# Reshaping a nanobody interface against a glutaredoxin

The starting design was a nanobody set against a glutaredoxin family protein from Bacillaceae. All structures and binding outcomes here were predicted on a computer, not measured.

Target: MKEIMFYTRTQCPLCLKAKEALLIVQRDMQVSIKEIDIHSSDQLVERFGLMIPVVEYEGKVLQYGQIDPLKLQNQLK

Starting nanobody: QVQLVESGGGLVQAGGSLRLSCAASGLTGEVLKVGWFRQAPGKEREFVAAINWGDSTDYADSVKGRFTISRDNSKNTQYLQMNSLKPEDTAVYYCAALVRDPYDRNVATQYWGQGTQVTVSS

The two are predicted to dock like this:
């Protein structure tokens, strides 16, 4: 099963929309989502502090900011 | 080479005000987002404020109503106006910018300033 990393924070409207997009992907594909609050680590803030929400798979950022579930399904094939 | 340079930090009495500036140079692509973070001793770096590329603003709850982020795109400079300062606002303040890669529109890089100290005395 493919594991998708989802970098987020609280009080982030775009992050909420990204979560909805990931749930759509998960309905149509066998994927797991690991949701990570970037404030859990200074290293994550340094990497993603302004970029969130971020969807990453196998160390590669697939999308950031506005997440398109159809495009994401295609990127995960 | 993209560089961010902060200025305006210093020592201020509680209730006072400071205005931080962050000037960007060497920009290679579109600036998608700008913002400020801060780190108090012994704590993790936390979000303070940002301007998104739609000009919407976000603030941490702890600073909402007291801090205002703004930018002047003609000078590639962002500002953080800090009013009604409290001792708990004492931290190193870092500016940041998210810049689109000039060769791959799907890639962006986050750049950081070196930080400026803000100390609020009681």
């Amino acid at each position: 099963m493919k594991e998708i990393m989802f970098y987020t924070r609280t009080q982030c409207p775009l992050c909420l929309k990204a979560k909805e997009a990931l749930l759509i992907v998960q309905r149509d594909m066998q994927v797991s989502i690991k949701e990570i609050d970037i404030h859990s680590s200074d290293q994550l803030v340094e990497r993603f502090g302004l970029m969130i929400p971020v969807v990453e798979y196998e160390g590669k950022v697939l999308q950031y900011g506005q997440i398109d579930p159809l495009k994401l399904q295609n990127q995960l094939k | 080479q993209v560089q961010l340079v902060e200025s305006g930090g210093g020592l201020v009495q509680a209730g006072g005000s400071l205005r931080l500036s962050c000037a960007a140079s060497g920009l290679t692509g579109e600036v998608l987002k700008v913002g400020w973070f801060r780190q108090a001793p012994g704590k993790e770096r936390e979000f303070v404020a940002a301007i998104n590329w739609g000009d919407s603003t976000d603030y941490a709850d702890s600073v909402k109503g007291r801090f205002t982020i703004s930018r002047d795109n003609s000078k590639n400079t962002q500002y953080l106006q800090m009013n009604s300062l409290k001792p708990e606002d004492t931290a190193v303040y870092y500016c940041a910018a998210l810049v689109r890669d000039p060769y791959d529109r799907n890639v962006a890089t986050q750049y950081w300033g070196q930080g400026t100290q803000v100390t609020v005395s009681s």

Numbering runs sequentially along each chain, without an antibody scheme.

The binder's Lys33, Phe37, Ala96, Leu98 and Gln110 gathered around target Leu50, while its Leu32 and Ala108 leaned on target Tyr64. Salt bridges joined binder Arg45 to target Asp42 and Glu46, and binder Asp58 to target Arg9. A script chose substitutions, applying each set to the baseline, the best design up to that point.

## Variant 1

With K33N, L98Y and A108S, predicted binding deteriorated sharply. The binder's Lys33 had hydrogen-bonded to the backbone of target Leu50, Leu98 had rested against target Leu50 and Met51, and Ala108 against target Tyr64. More polar replacements may have suited these greasy surfaces poorly, but no reliable pose emerged to check.

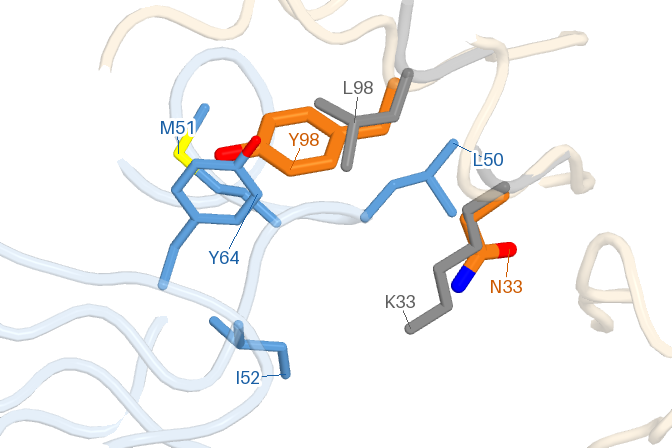
L98Y and K33N overlaid on the earlier pose near target Leu50, Met51 and Tyr64, with old side chains gray, new ones orange and target residues blue. Dashes in these pictures mark polar contacts in a single prediction; some don't hold up in repeat predictions, and the text doesn't count them.

## Variant 2

Carrying G35S and D58Y, the binder was predicted to grip far worse, and its placement became uncertain. Tyrosine could not reproduce binder Asp58's salt bridge to target Arg9, and serine added bulk where binder Gly35 had grazed target Leu50. Either could have been responsible.

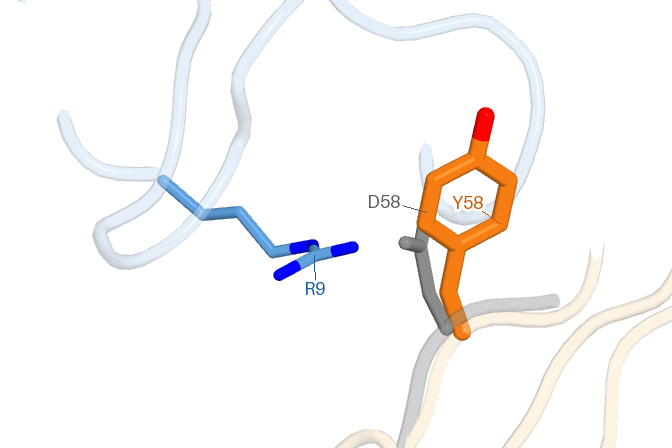
D58Y overlaid on the earlier pose beside target Arg9.

## Variant 3

The modelled grip tightened with V107T and Q110L, making this the new baseline. Binder Gln110 had hydrogen-bonded to the target backbone at Val45, Glu46, Gly49 and Leu50. Leucine gave up those bonds and nestled against target Phe48, Gly49 and Leu50, while binder Phe37 gained contact with target His39.

Binder Thr107, like valine, only brushed target Tyr64. Nonpolar packing at 110 seemed the likelier explanation, though it was not tested alone.

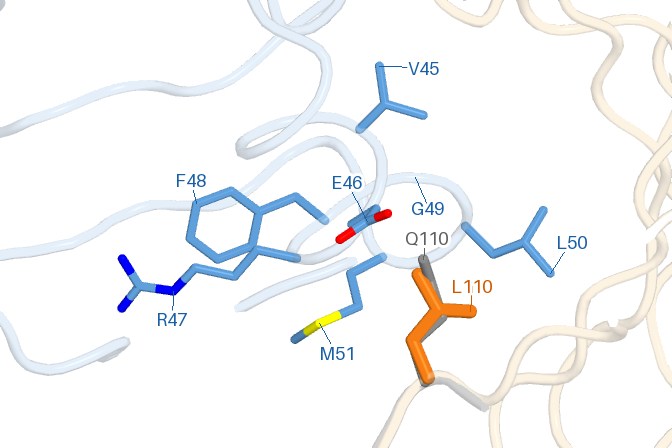
Q110L beside the target stretch from Val45 to Met51.

## Variant 4

W53S, D58E and L110M made predicted binding stronger and were carried forward. Binder Glu58 kept the salt bridge to target Arg9, and neither residue at binder position 53 touched the target consistently. Binder Met110 still covered target Gly49 and Leu50 but no longer Phe48, and the binder's Phe37 and Arg45 lost contact with target His39. These contacts did not explain the gain.

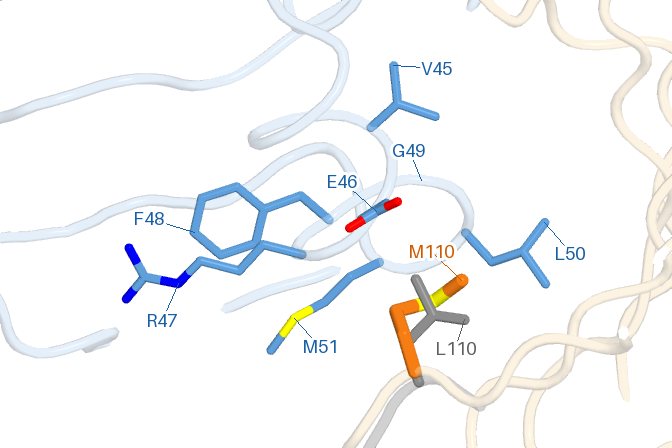
L110M alongside target residues Val45 through Met51.

## Variant 5

G35F, L98I and A108I greatly weakened predicted affinity, leaving no dependable pose. All were hydrophobic, so greasiness alone was not enough. Extra bulk or branching in the binder may have crowded target Leu50, Met51 or Tyr64.

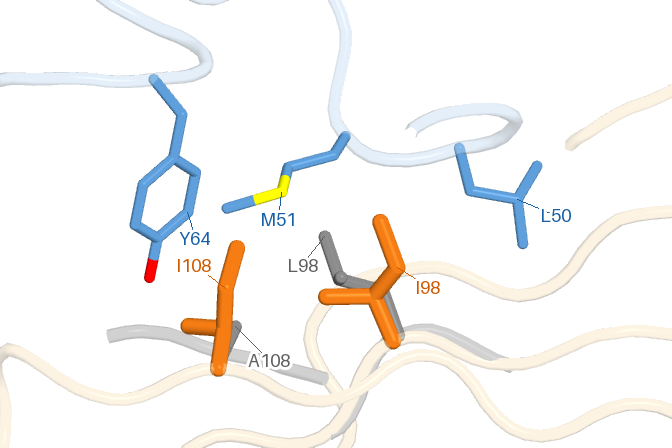
A108I and L98I superimposed on the earlier pose near target Leu50, Met51 and Tyr64.

## Variant 6

With K33F and M110L, the computed interaction was far weaker than the baseline's and could not be placed reliably. The binder had already accommodated Leu110 in variant 3, so suspicion fell more on the rigid ring replacing its Lys33, whose flexible chain had lain against target Leu50.

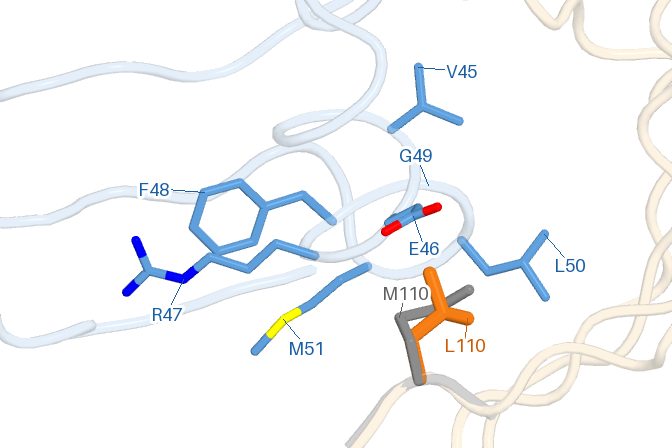
M110L superimposed on the earlier pose by target Val45 through Met51.

## Variant 7

Y59R and A96G left predicted binding about the same, so the baseline stayed. Binder Arg59 lost tyrosine's faint contact with target Gln11, and binder Gly96 only skimmed target Leu50. The binder's Phe37 also lost target Leu50 and its Arg45 lost the bridge to target Asp42, while its Met110 gained target Arg47. The interface seemed able to absorb this reshuffling.

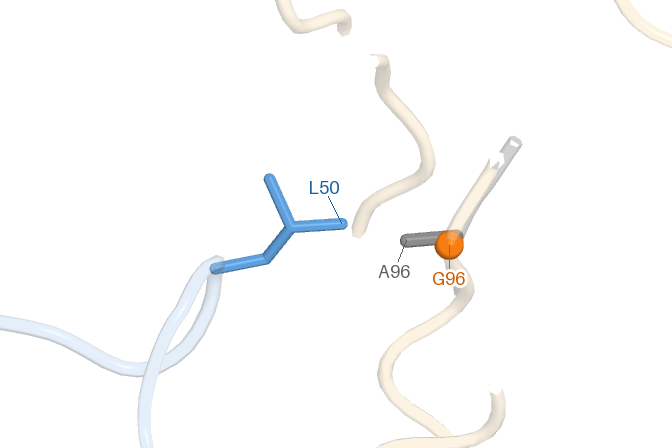
A96G next to target Leu50.

## Variant 8

Carrying K33R, G35N and E58T, the binder was expected to grip much worse, with no trustworthy pose. Arginine preserved the charge at binder position 33 but changed its shape, asparagine enlarged position 35 near target Leu50, and threonine removed the charge facing target Arg9. Their effects could not be separated.

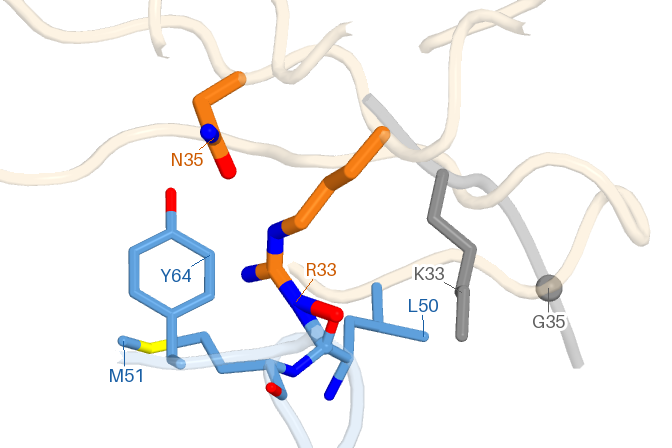
K33R and G35N near target Leu50, Met51 and Tyr64.

## Variant 9

The predicted grip loosened greatly with G35P and A50T, and the pose became doubtful. The binder's Gly35 and Ala50 had both lightly touched target Leu50. Larger residues may have taken space that leucine needed, and proline could also have distorted the binder's strand.

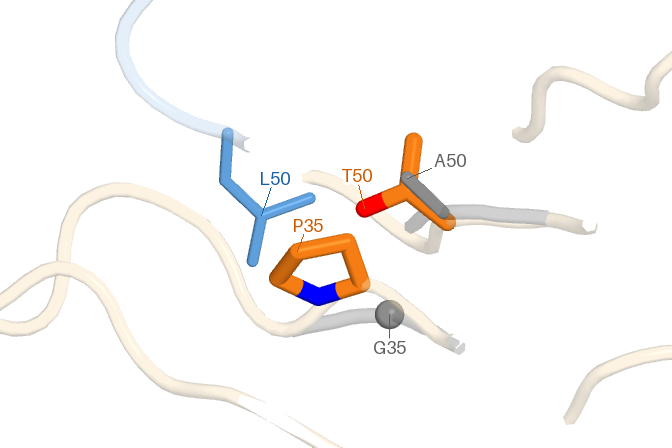
G35P and A50T laid over the earlier pose around target Leu50.

## Variant 10

E58Q, Y59E and N106K made modelled binding much weaker. Binder Gln58 offered target Arg9 a hydrogen bond in place of the salt bridge, and binder Glu59 had no consistent partner. Binder Lys106 only grazed target Tyr64, as asparagine had, while binder Leu32 lost its hold on that ring. The missing charge pair was a plausible contributor.

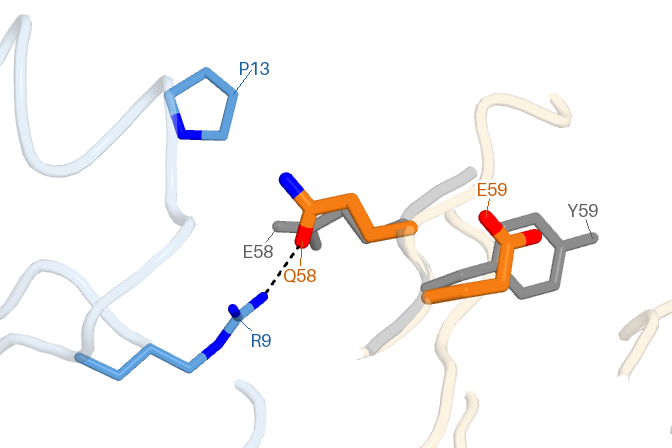
E58Q and Y59E with target Arg9 and Pro13.

## Variant 11

L32Y, E58T and N106E cut predicted affinity steeply, and no convincing pose remained. The binder again lacked an acid opposite target Arg9. It also carried a larger ring where Leu32 had met target Tyr64, and a new charge at the edge of the interface.

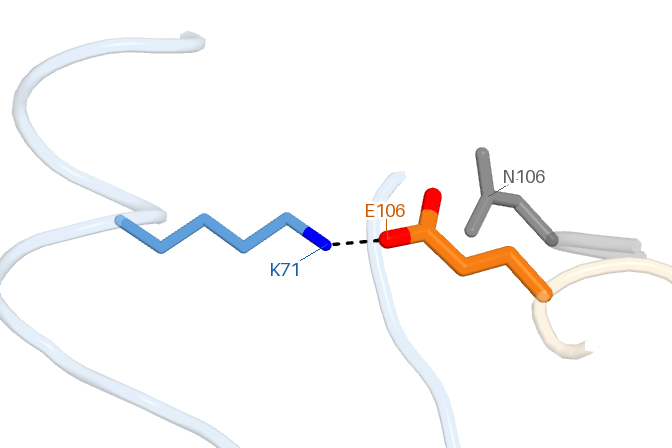
N106E near target Lys71.

## Variant 12

With E58G and N106R, the computed interaction fell far below the baseline's and its geometry was uncertain. Glycine left target Arg9 without its acidic partner, while binder Arg106 may have brought positive charge too near target Lys71.

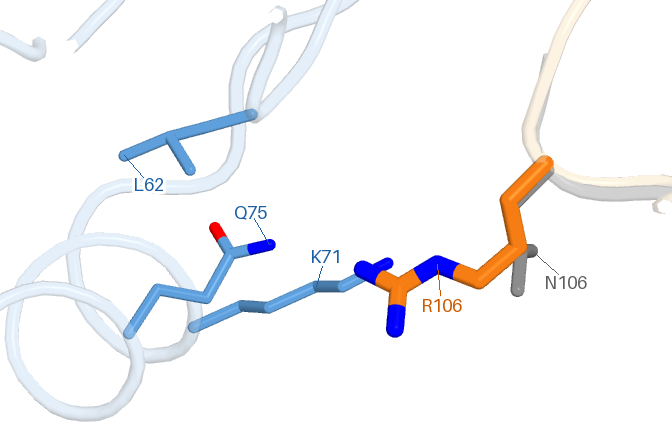
N106R laid over the earlier pose near target Leu62, Lys71 and Gln75.

## Variant 13

Predicted binding deteriorated heavily with L32T, L98V and A108E. The binder's Thr32 traded packing on target Tyr64 for a hydrogen bond, its Glu108 both bonded to and packed against that tyrosine, and its Val98 retained target Leu50 and Met51.

Binder Lys33 gained a backbone hydrogen bond to target Leu50 and binder Met110 reached target Met51, though binder Asp61 lost a backbone bond to target Gln11. Perhaps the new bonds could not repay the cost of stripping water from polar groups beside Tyr64.

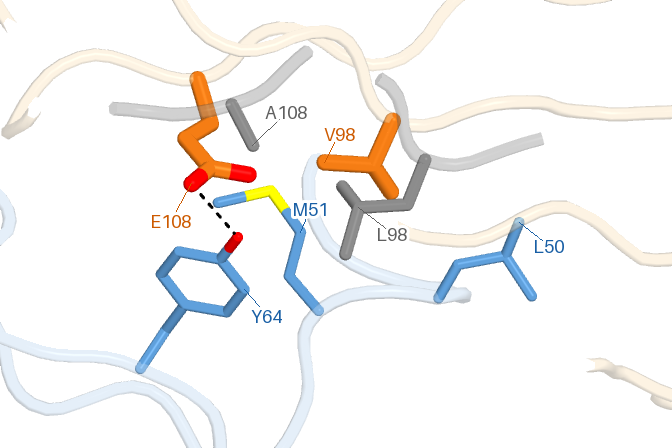
L98V and A108E with target Leu50, Met51 and Tyr64.

## Variant 14

With G29E and R105P, the binder was predicted to grip better, and this became the baseline. Neither position made lasting contact with the target, before or after, but binder Thr107 now settled against target Val61. Proline may have stiffened the CDR3 loop in a useful shape, although Glu29 could also have contributed.

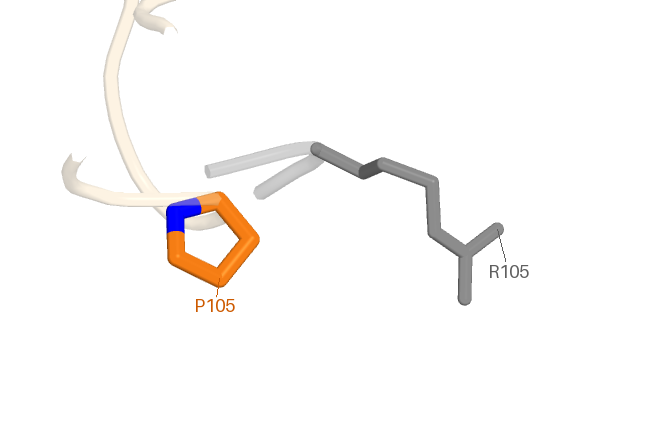
R105P, with no target residue close enough to be drawn.

## Variant 15

The modelled grip loosened with L98A and N106D. Binder Asp106 turned a peripheral position into a salt bridge with target Lys71, and the binder's Ala108 and Met110 gained contact with target Met51. But binder Ala98 merely brushed target Leu50, where leucine had covered both Leu50 and Met51. That lost packing probably outweighed the gains.

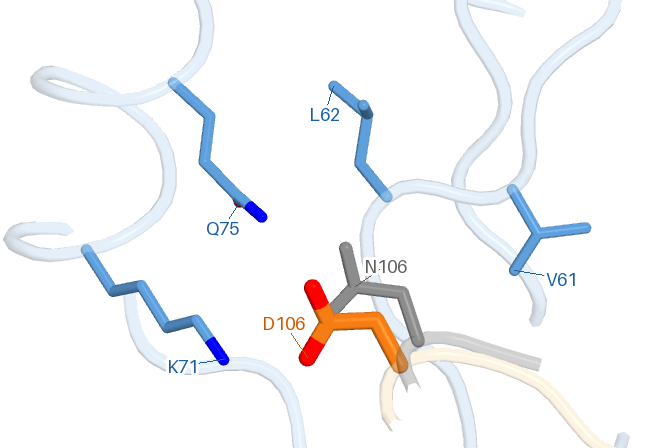
N106D among target Val61, Leu62, Lys71 and Gln75.

## Variant 16

K33L, G35M and A97S made predicted binding far weaker, with no credible pose. All three binder positions had bordered target Leu50. As in earlier variants, replacing the lysine or filling the space beside the glycine may have spoiled that fit.

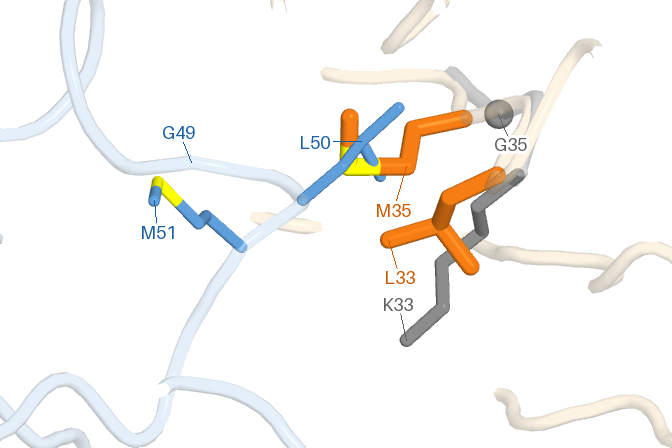
K33L and G35M overlaid on the earlier pose near target Gly49, Leu50 and Met51.

## The final design

Variant 14 was the best overall, with a confidently modelled interface and predicted binding far above the start. It carried G29E, W53S, D58E, R105P, V107T and Q110M.

Final nanobody: QVQLVESGGGLVQAGGSLRLSCAASGLTEEVLKVGWFRQAPGKEREFVAAINSGDSTEYADSVKGRFTISRDNSKNTQYLQMNSLKPEDTAVYYCAALVRDPYDPNTATMYWGQGTQVTVSS

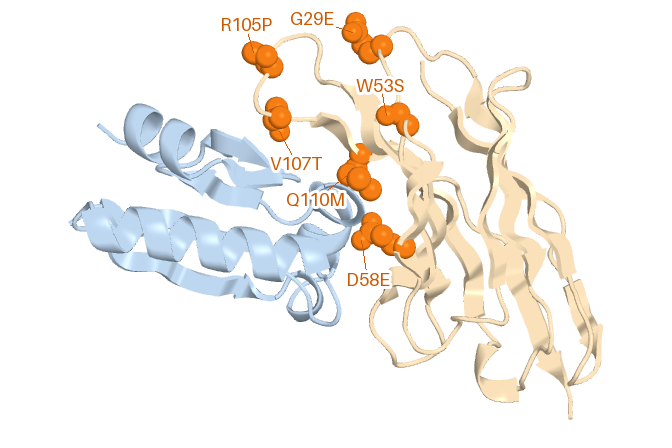
The whole final complex, with the target pale blue, the binder pale orange and side chains that differ from the start as orange spheres.

## What this target wants

The predictions favored a snug, largely nonpolar socket around target Gly49, Leu50 and Met51, built from the binder's Lys33, Phe37, Leu98 and a methionine or leucine at 110, with Gly35 leaving room. At target Tyr64, they favored the binder's nonpolar Leu32 and small Ala108, with Thr107 on nearby target Val61.

Around that core, they favored an acid at binder position 58 for target Arg9. The final design also kept binder Arg45 opposite target Asp42 and Glu46, binder Trp112 against target Val45 and Glu46, and binder Asp61 on target Gln11, though none of these was varied.

The predictions argued against enlarging binder Gly35, replacing Lys33 or Leu98, removing the charge at 58, or trading packing on target Tyr64 for hydrogen bonds. Because substitutions always came in groups, these are recurring patterns rather than isolated effects.